# Antibody Fv design against a DUF2155 domain-containing protein

A leucine on a β-strand, with charged side chains nearby, marks the binding site on this DUF2155 domain-containing protein from Rhodobacterales. All structures and outcomes here come from computed predictions of the interface, not from measurement.

Target sequence: MRILTLLFILFAQTALAQGSIKVTNGSGAILRTLDRLSGNVADFKVTNGEIITLGNISVLMKECRYPSQSIDIDAFAYLAISGQETEKVFFEGWMISSSPALSALEHPRYDVWVLKCIPYSKGNFMYQRTF

Starting Fv: VH: QVQLQQSGAELVKPGASVKLSCKASGYKFKKNLIYWVKQRPGQGLEWIGEIGPGWFFKNFNEKFKSKATLTVDKSSSTAYMQLSSLTSEDSAVYYCTRFDEFEYWGQGTLVTVSA VL: DIQMTQSPASLSVSVGETVTITCRASENIDGEFAWYQQKQGKSPQLLVYAEDNRIDGVPSRFSGSGSGTQYSLKINSLQSEDFGSYYCQHYVSLLWTFGGGTKLEIK

Folding the sequences together gives this model.
């Protein structure tokens, strides 16, 4: 099915249920990084709109959404990743915590992916939104 | 501790350009986007655009794409906005602000376009 | 383009009254929404974000509510320092649109 070329996204769109996953907006994300040259792995707590620096690349975390049923089910983070000193964009789009290979950063040295969203402190505000 | 210090008031002629500055201190400048907001006298707030450190993280309100140019100097922790082809409609206070869990605004820069 | 329609444009009230300011988004903004206060001659200050997360130091008499396209700021037991202008804002995908503002004046 053409709209369902990302098969894992279709698992949430049962024709019997509702056809979309209800998601909630988080206040940030936990990102994991790997420097493949050094072997160093690090986790970053990153709020919406925050930029982290990883060697010569910058990672902007724009937003993180999670299934409204539970924050522990999955995370969908919109990232923009670019060089600091060059006009090169390495990634811009949604990453999926449960399926990191579907939308992965392609960089010769660094890997970056989302682990989970961070909820807003006043509780999980329920939003209905198609991922 | 966190401060966004904006440049002083400007009096300029129609058709000219002006470059406004927003100097950040008290935090790691590379961590956040800087947002620019316009407020005409007695009127509301209008978002102009946003910029991250370096050129890559730019976004504009479509209304201001041809009016405003956003740049950053990482070595001085300063964001700039240049306004071109000024008209009386550009007379306003211009704010820079940081979007974060801890919000900070500059004090504003008054631009007056007068013949 | 997501538009924000804020009402009322102005309000004349007395200290101790309860006021409600409303804002309607032209499409669902999923609670990515904020309220600002601006006192005359000052920069705007964030009061509430993500609908109901008050900024440190904002009194509990300020509360946000709403969902989808409809949002409200309520000020219980208005104090003299609460007079000024109020603006709503969406920040969906880090794109901003402000409402037209509400001027809150002392009666």
């Amino acid at each position: 099915m053409r709209i369902l070329t990302l098969l894992f996204i279709l698992f949430a769109q049962t024709a019997l249920a509702q056809g979309s996953i209800k998601v909630t907006n988080g206040s940030g994300a936990i990102l994991r990084t790997l420097d493949r040259l050094s072997g160093n792995v690090a986790d970053f707590k990153v709020t919406n709109g925050e930029i982290i620096t990883l060697g010569n690349i910058s990672v902007l975390m724009k937003e993180c959404r999670y299934p409204s049923q539970s924050i522990d089910i999955d995370a969908f983070a919109y990232l923009a990743i670019s060089g600091q000193e060059t006009e090169k964009v390495f990634f811009e789009g949604w990453m999926i915590s449960s399926s990191p290979a579907l939308s992965a950063l392609e960089h010769p040295r660094y890997d970056v992916w989302v682990l989970k969203c961070i909820p807003y402190s006043k509780g999980n505000f329920m939003y209905q939104r198609t991922f | 501790q966190v401060q966004l210090q904006q440049s002083g008031a400007e009096l300029v002629k129609p058709g000219a350009s002006v470059k406004l500055s927003c100097k950040a201190s008290g935090y790691k400048f590379k961590k956040n986007l800087i947002y620019w907001v316009k407020q005409r006298p007695g009127q509301g707030l209008e978002w102009i655009g946003e910029i991250g450190p370096g050129w890559f993280f730019k976004n504009f309100n479509e209304k201001f794409k041809s009016k405003a140019t956003l740049t950053v100097d990482k070595s001085s922790s300063t964001a700039y906005m240049q306004l071109s082809s000024l008209t009386s409609e550009d007379s306003a206070v211009y704010y820079c602000t940081r979007f974060d869990e801890f919000e900070y605004w500059g004090q504003g820069t008054l631009v007056t376009v007068s013949a | 383009d997501i538009q924000m329609t804020q009402s009322p444009a102005s309000l004349s009230v007395s200290v101790g009254e309860t006021v409600t300011i409303t804002c309607r988004a032209s499409e669902n903004i999923d609670g990515e929404f904020a309220w600002y206060q601006q006192k005359q001659g000052k920069s705007p200050q964030l009061l509430v974000y993500a609908e109901d997360n008050r900024i440190d130091g904002v009194p509990s008499r300020f509360s946000g509510s709403g969902s989808g396209t409809q949002y409200s700021l309520k000020i219980n037991s208005l104090q003299s320092e609460d007079f000024g202008s109020y603006y709503c804002q969406h920040y969906v995908s880090l794109l901003w649109t402000f409402g037209g503002g509400t001027k809150l004046e002392i009666k």

Numbering runs sequentially along each chain. Heavy and light denote the antibody's chains, and the parent sequence is the best design so far.

Initially, heavy Leu33 and Phe57 rest against target Leu60, and heavy Lys31 and Lys74 form salt bridges with target Glu50 and Glu85. Light CDR-L2 lies along the target loop bearing Tyr120.

Round 1. Heavy G54D + light N53Y is predicted to be strongly deleterious. In the parent, heavy Gly54 has no stable contact, while light Asn53 lies against target Tyr120 and hydrogen-bonds to Ser121 and the Lys122 backbone. Losing those bonds may matter, but the variant cannot be placed reliably, and neither mutation is isolated.

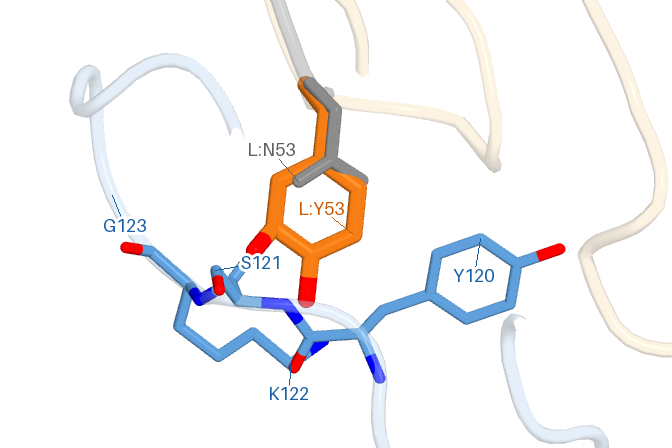
Light N53Y beside target Tyr120, Ser121 and Lys122, with the old side chain gray, the new one orange and target residues blue. Dashes in these pictures mark polar contacts in a single prediction; the discussion ignores those that don't recur across predictions.

Round 2. Heavy N32L + F99L underperforms badly in silico. Asn32 in CDR-H1 only grazes target Gly49 and Ile51, and Phe99 in CDR-H3 grazes target Asn48. Such marginal contacts do not explain why the model loses a dependable binding orientation.

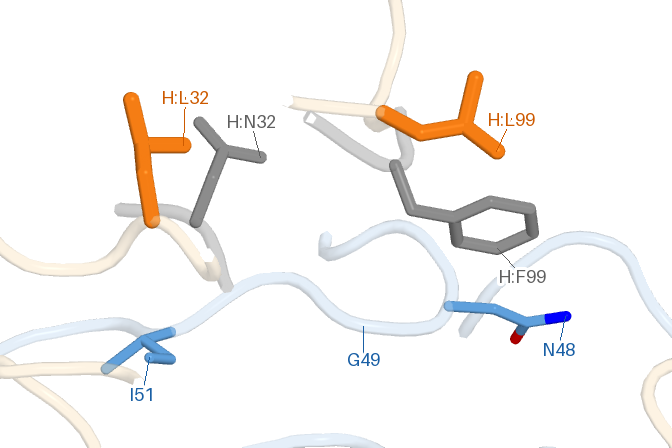
Heavy N32L + F99L, overlaid on the parent pose, near target Asn48, Gly49 and Ile51.

Round 3. With light G31L, the modelled interaction gets stronger, and this becomes the parent sequence. The CDR-L1 glycine skims target Phe125 and Tyr127, whereas leucine makes no lasting contact, so the benefit is probably indirect. The Fv shifts: heavy Phe56 trades target Glu87 for Val89, and heavy Lys74 and light Asp30 gain hydrogen bonds to the backbones of target Gln84 and Asn25, respectively.

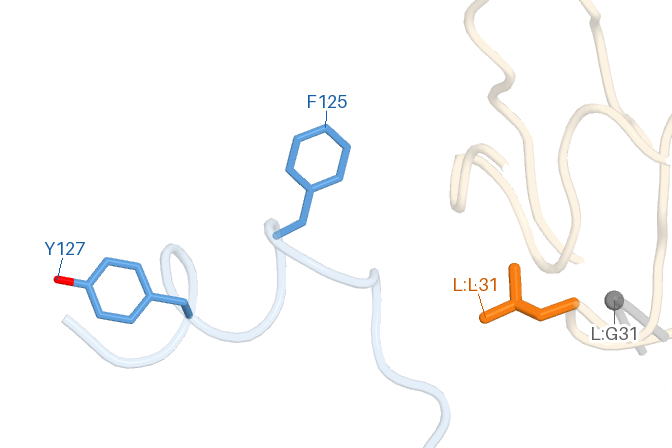
Light G31L near target Phe125 and Tyr127.

Round 4. Light E32Q weakens the modelled interaction. In the current parent, this CDR-L1 glutamate sits against target Asn25 and Tyr120 and hydrogen-bonds to Asn48 and Tyr120. Glutamine keeps only the Asn25 contact as the Fv moves, suggesting that the charged carboxylate is the better acceptor here. A new bond from heavy Asp100 to target Thr47 does not make up the difference.

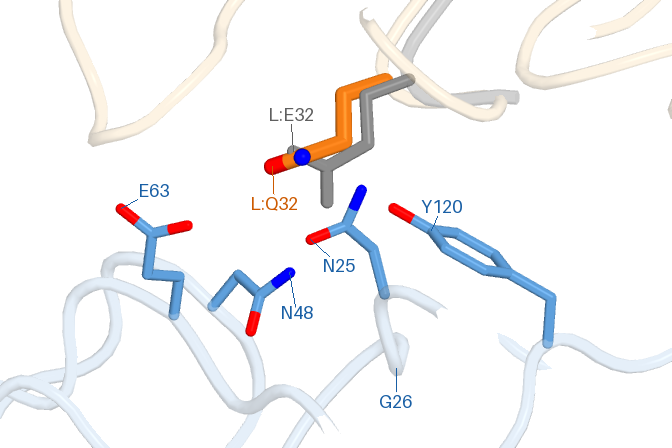
Light E32Q with target Asn25, Asn48, Glu63 and Tyr120.

Round 5. Light Y91V is predicted to be highly deleterious. Tyr91 in CDR-L3 merely brushes target Tyr120, yet valine leaves the complex without a trustworthy arrangement. The ring may support the antibody's own loops, although the target contacts cannot establish that.

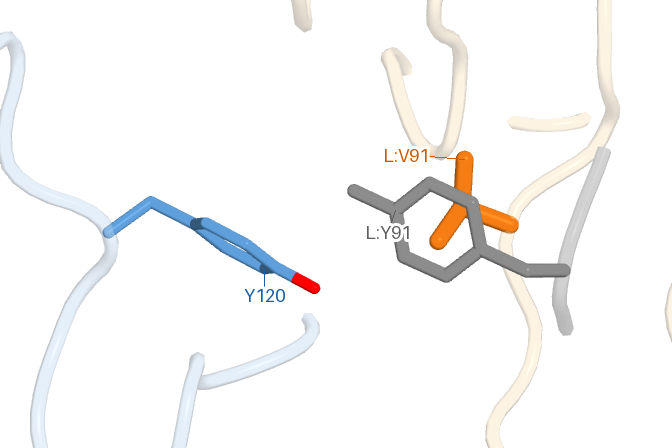
Light Y91V, overlaid on the parent pose, near target Tyr120.

Round 6. The modelled interaction gets much weaker with heavy L33G. Leu33 in CDR-H1 makes a hydrophobic contact with target Leu60. Glycine removes that side chain and adds flexibility, either of which could explain why no convincing complex forms in the model.

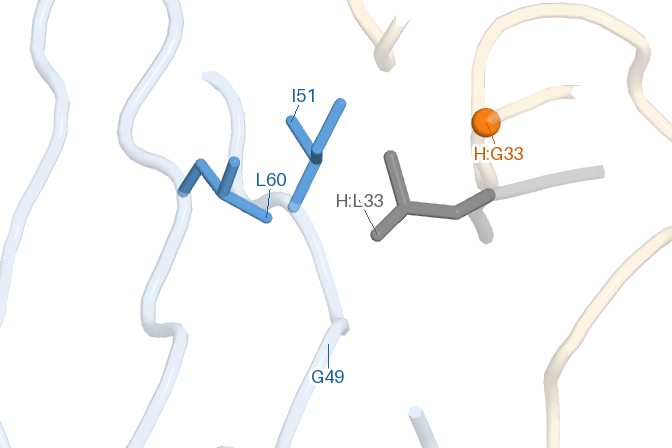
Heavy L33G beside target Gly49, Ile51 and Leu60.

Round 7. Heavy L33Y also underperforms by a wide margin in silico. Tyrosine puts a larger, rigid ring with a hydroxyl where leucine meets target Leu60, and the placement again becomes uncertain. Taken with glycine, this suggests a space suited to a medium-sized aliphatic side chain.

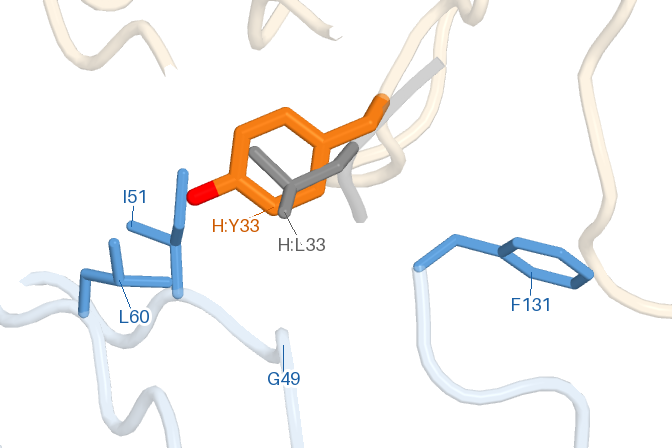
Heavy L33Y with target Gly49, Ile51, Leu60 and Phe131.

Round 8. Heavy W55I is predicted to be beneficial and joins light G31L in the parent sequence. The CDR-H2 tryptophan leans on target Glu87, in a loop. Isoleucine instead settles against the strand residues Ile51, Ser58, Val59, Leu60 and Ala80, a largely nonpolar patch that plausibly suits its compact shape.

As the Fv repositions, heavy Glu50 forms a salt bridge with target Lys62, heavy Leu33 also reaches Lys62, and the heavy Gly54 backbone hydrogen-bonds to target Ser58. Heavy Phe57 gives up target Ile51 and Ser58, and light Asp30 loses its bond to the Asn25 backbone.

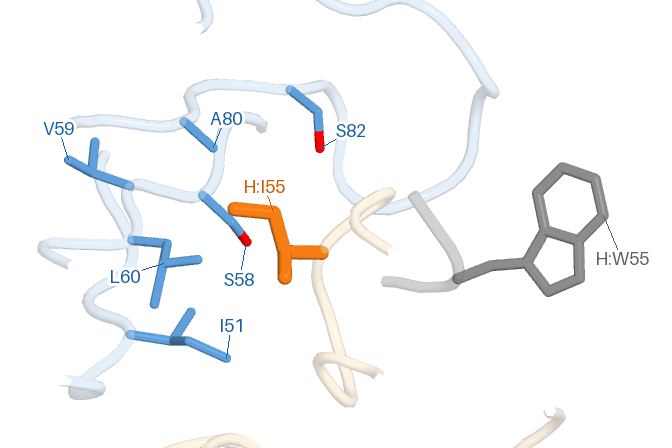
Heavy W55I with target Ile51, Ser58, Val59, Leu60 and Ala80, the old binder overlaid on the new pose.

Round 9. Heavy F56S is neutral in silico, so the parent stands. Serine gives up this CDR-H2 residue's packing against target Ser82 but retains the backbone hydrogen bond to it and the contact with Glu87. The aromatic ring appears dispensable.

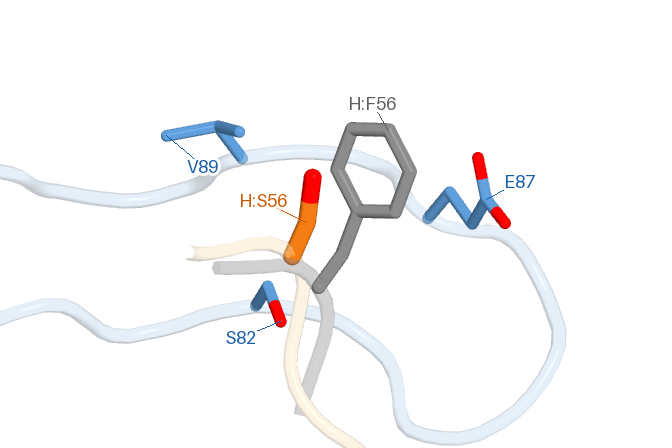
Heavy F56S near target Ser82, Glu87 and Val89.

Round 10. Heavy Y104L + light Y49F leaves the modelled interaction essentially unchanged and is not kept. Heavy position 104 loses a faint contact with target Gln128, while light framework position 49 meets target Phe125 with or without its hydroxyl. At target Glu63, packing by light Leu94 replaces a hydrogen bond from light Ser93, and light Ile55 leaves target Tyr127.

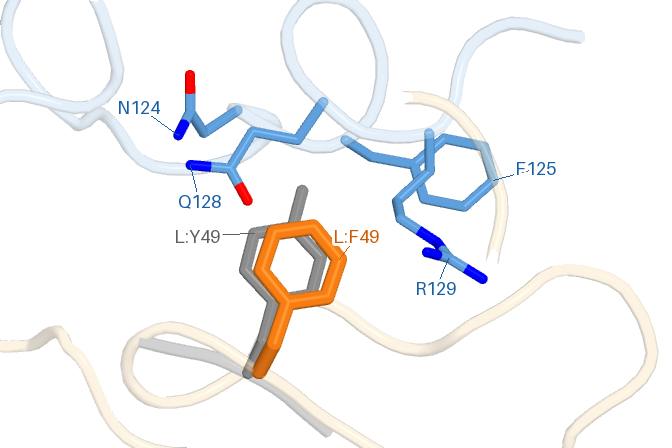
Light Y49F near target Asn124, Phe125 and Gln128, the old binder overlaid on the new pose.

Round 11. Heavy G54D + F57Y outperforms the parent in silico, and both mutations are carried forward. Asp54 preserves the backbone bond to target Ser58 and adds contact with Gln84, despite sitting near the like-charged Glu85. Tyr57 lies against target Leu60, Ala80 and Glu92, just as phenylalanine does.

Heavy Asp100 gains a hydrogen bond to target Thr47, while heavy Ile55 loses target Ile51 and light Ser93 loses its bond to Glu63. Neither mutation can take sole credit. G54D also features in round 1, so its effect may depend on the surrounding sequence and pose.

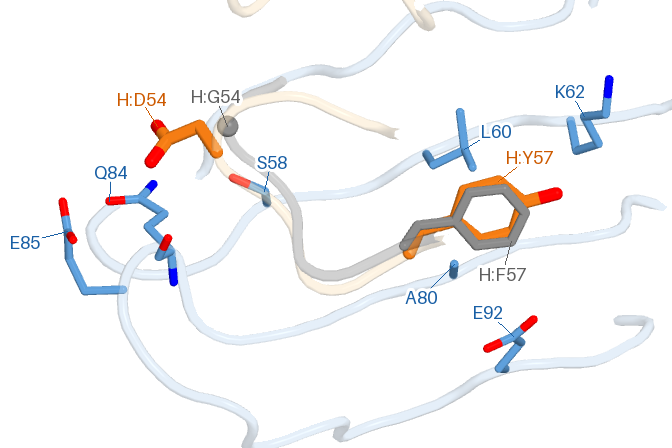
Heavy G54D + F57Y with target Ser58, Leu60, Ala80, Gln84, Glu85 and Glu92.

Round 12. Heavy G52F + Y104T is predicted to be severely deleterious. Gly52 in CDR-H2 just reaches target Ile51, and Tyr104 has no persistent contact. A phenyl ring could crowd the interface or distort the loop, but the variant has no reliable geometry and Y104T may contribute.

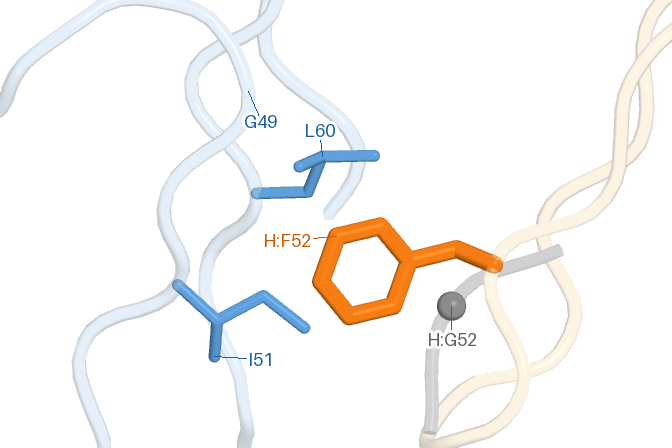
Heavy G52F near target Gly49, Ile51 and Leu60.

Round 13. Heavy D100L + light L94Y is predicted to be neutral and is not adopted. Heavy Leu100 forfeits the hydrogen bond to target Thr47 but removes a negative charge near target Glu50. Light Tyr94, in CDR-L3, keeps leucine's packing on target Lys62 and Glu63 but loses Tyr78 and the backbone bond to Glu63. After a shift, heavy Leu33 leaves Lys62, while heavy Glu101 and Phe102 meet Thr47 and Phe102 also meets target Glu50. These gains and losses may cancel.

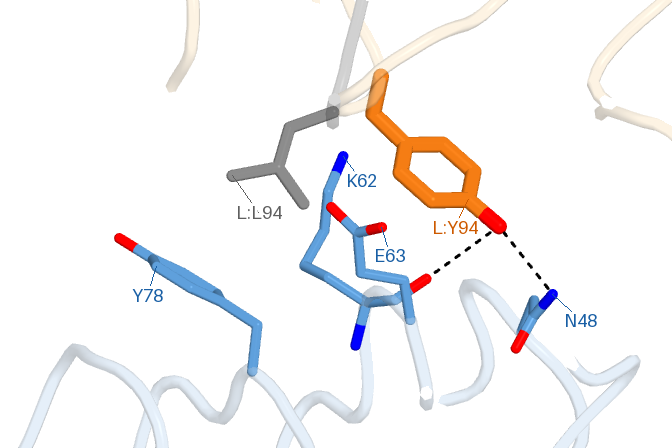
Light L94Y with target Lys62, Glu63 and Tyr78.

Round 14. Light N53Y alone makes no appreciable difference in silico, and the parent is retained. Asn53 now only skirts target Ser121, Lys122 and Gly123, and tyrosine rests against Lys122. Unlike in round 1, it has no hydrogen bonds to the target to lose, which may explain the tolerance.

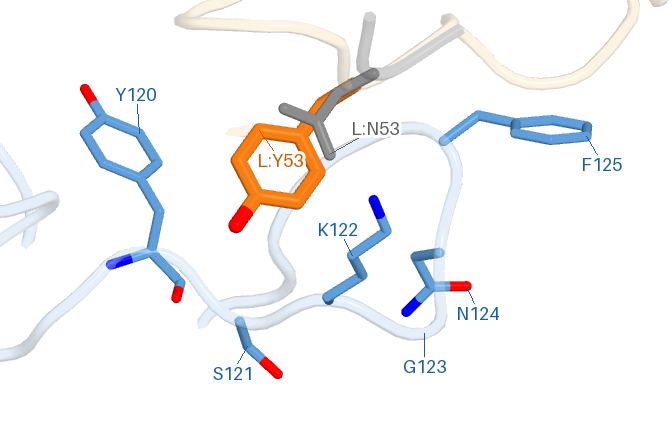
Light N53Y beside the target loop from Tyr120 to Phe125.

The best design is the round 11 variant, carrying light G31L and heavy G54D + W55I + F57Y. It far outperforms the starting Fv in silico, and its interface is predicted with confidence.

Final Fv: VH: QVQLQQSGAELVKPGASVKLSCKASGYKFKKNLIYWVKQRPGQGLEWIGEIGPDIFYKNFNEKFKSKATLTVDKSSSTAYMQLSSLTSEDSAVYYCTRFDEFEYWGQGTLVTVSA VL: DIQMTQSPASLSVSVGETVTITCRASENIDLEFAWYQQKQGKSPQLLVYAEDNRIDGVPSRFSGSGSGTQYSLKINSLQSEDFGSYYCQHYVSLLWTFGGGTKLEIK

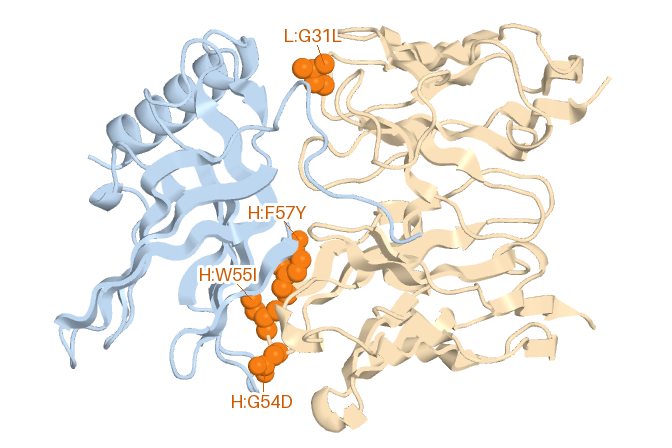
The final complex, with the target pale blue, the binder pale orange and side chains that differ from the start as orange spheres.

The predictions favor a binder that covers target Leu60 and its neighbors with well-fitted side chains: leucine at heavy 33, a compact aliphatic at heavy 55 and an aromatic at heavy 57. Around this core, heavy Lys31, Glu50 and Lys74 complement target Glu50, Lys62 and Glu85, respectively, although none is tested by mutation. Backbone hydrogen bonds tie heavy 31, 54 and 56 to target Ile51, Ser58 and Ser82. The light chain contributes Leu94 against target Lys62, Glu63 and Tyr78, and Glu32 against Asn25, with leucine preferred to glycine at light 31.

Heavy 56 and, in the final pose, light 53 appear to tolerate change. The predictions argue against glycine or tyrosine at heavy 33, valine at light 91 and glutamine at light 32. They also discourage heavy N32L + F99L and G52F + Y104T, where the responsible mutations remain unresolved.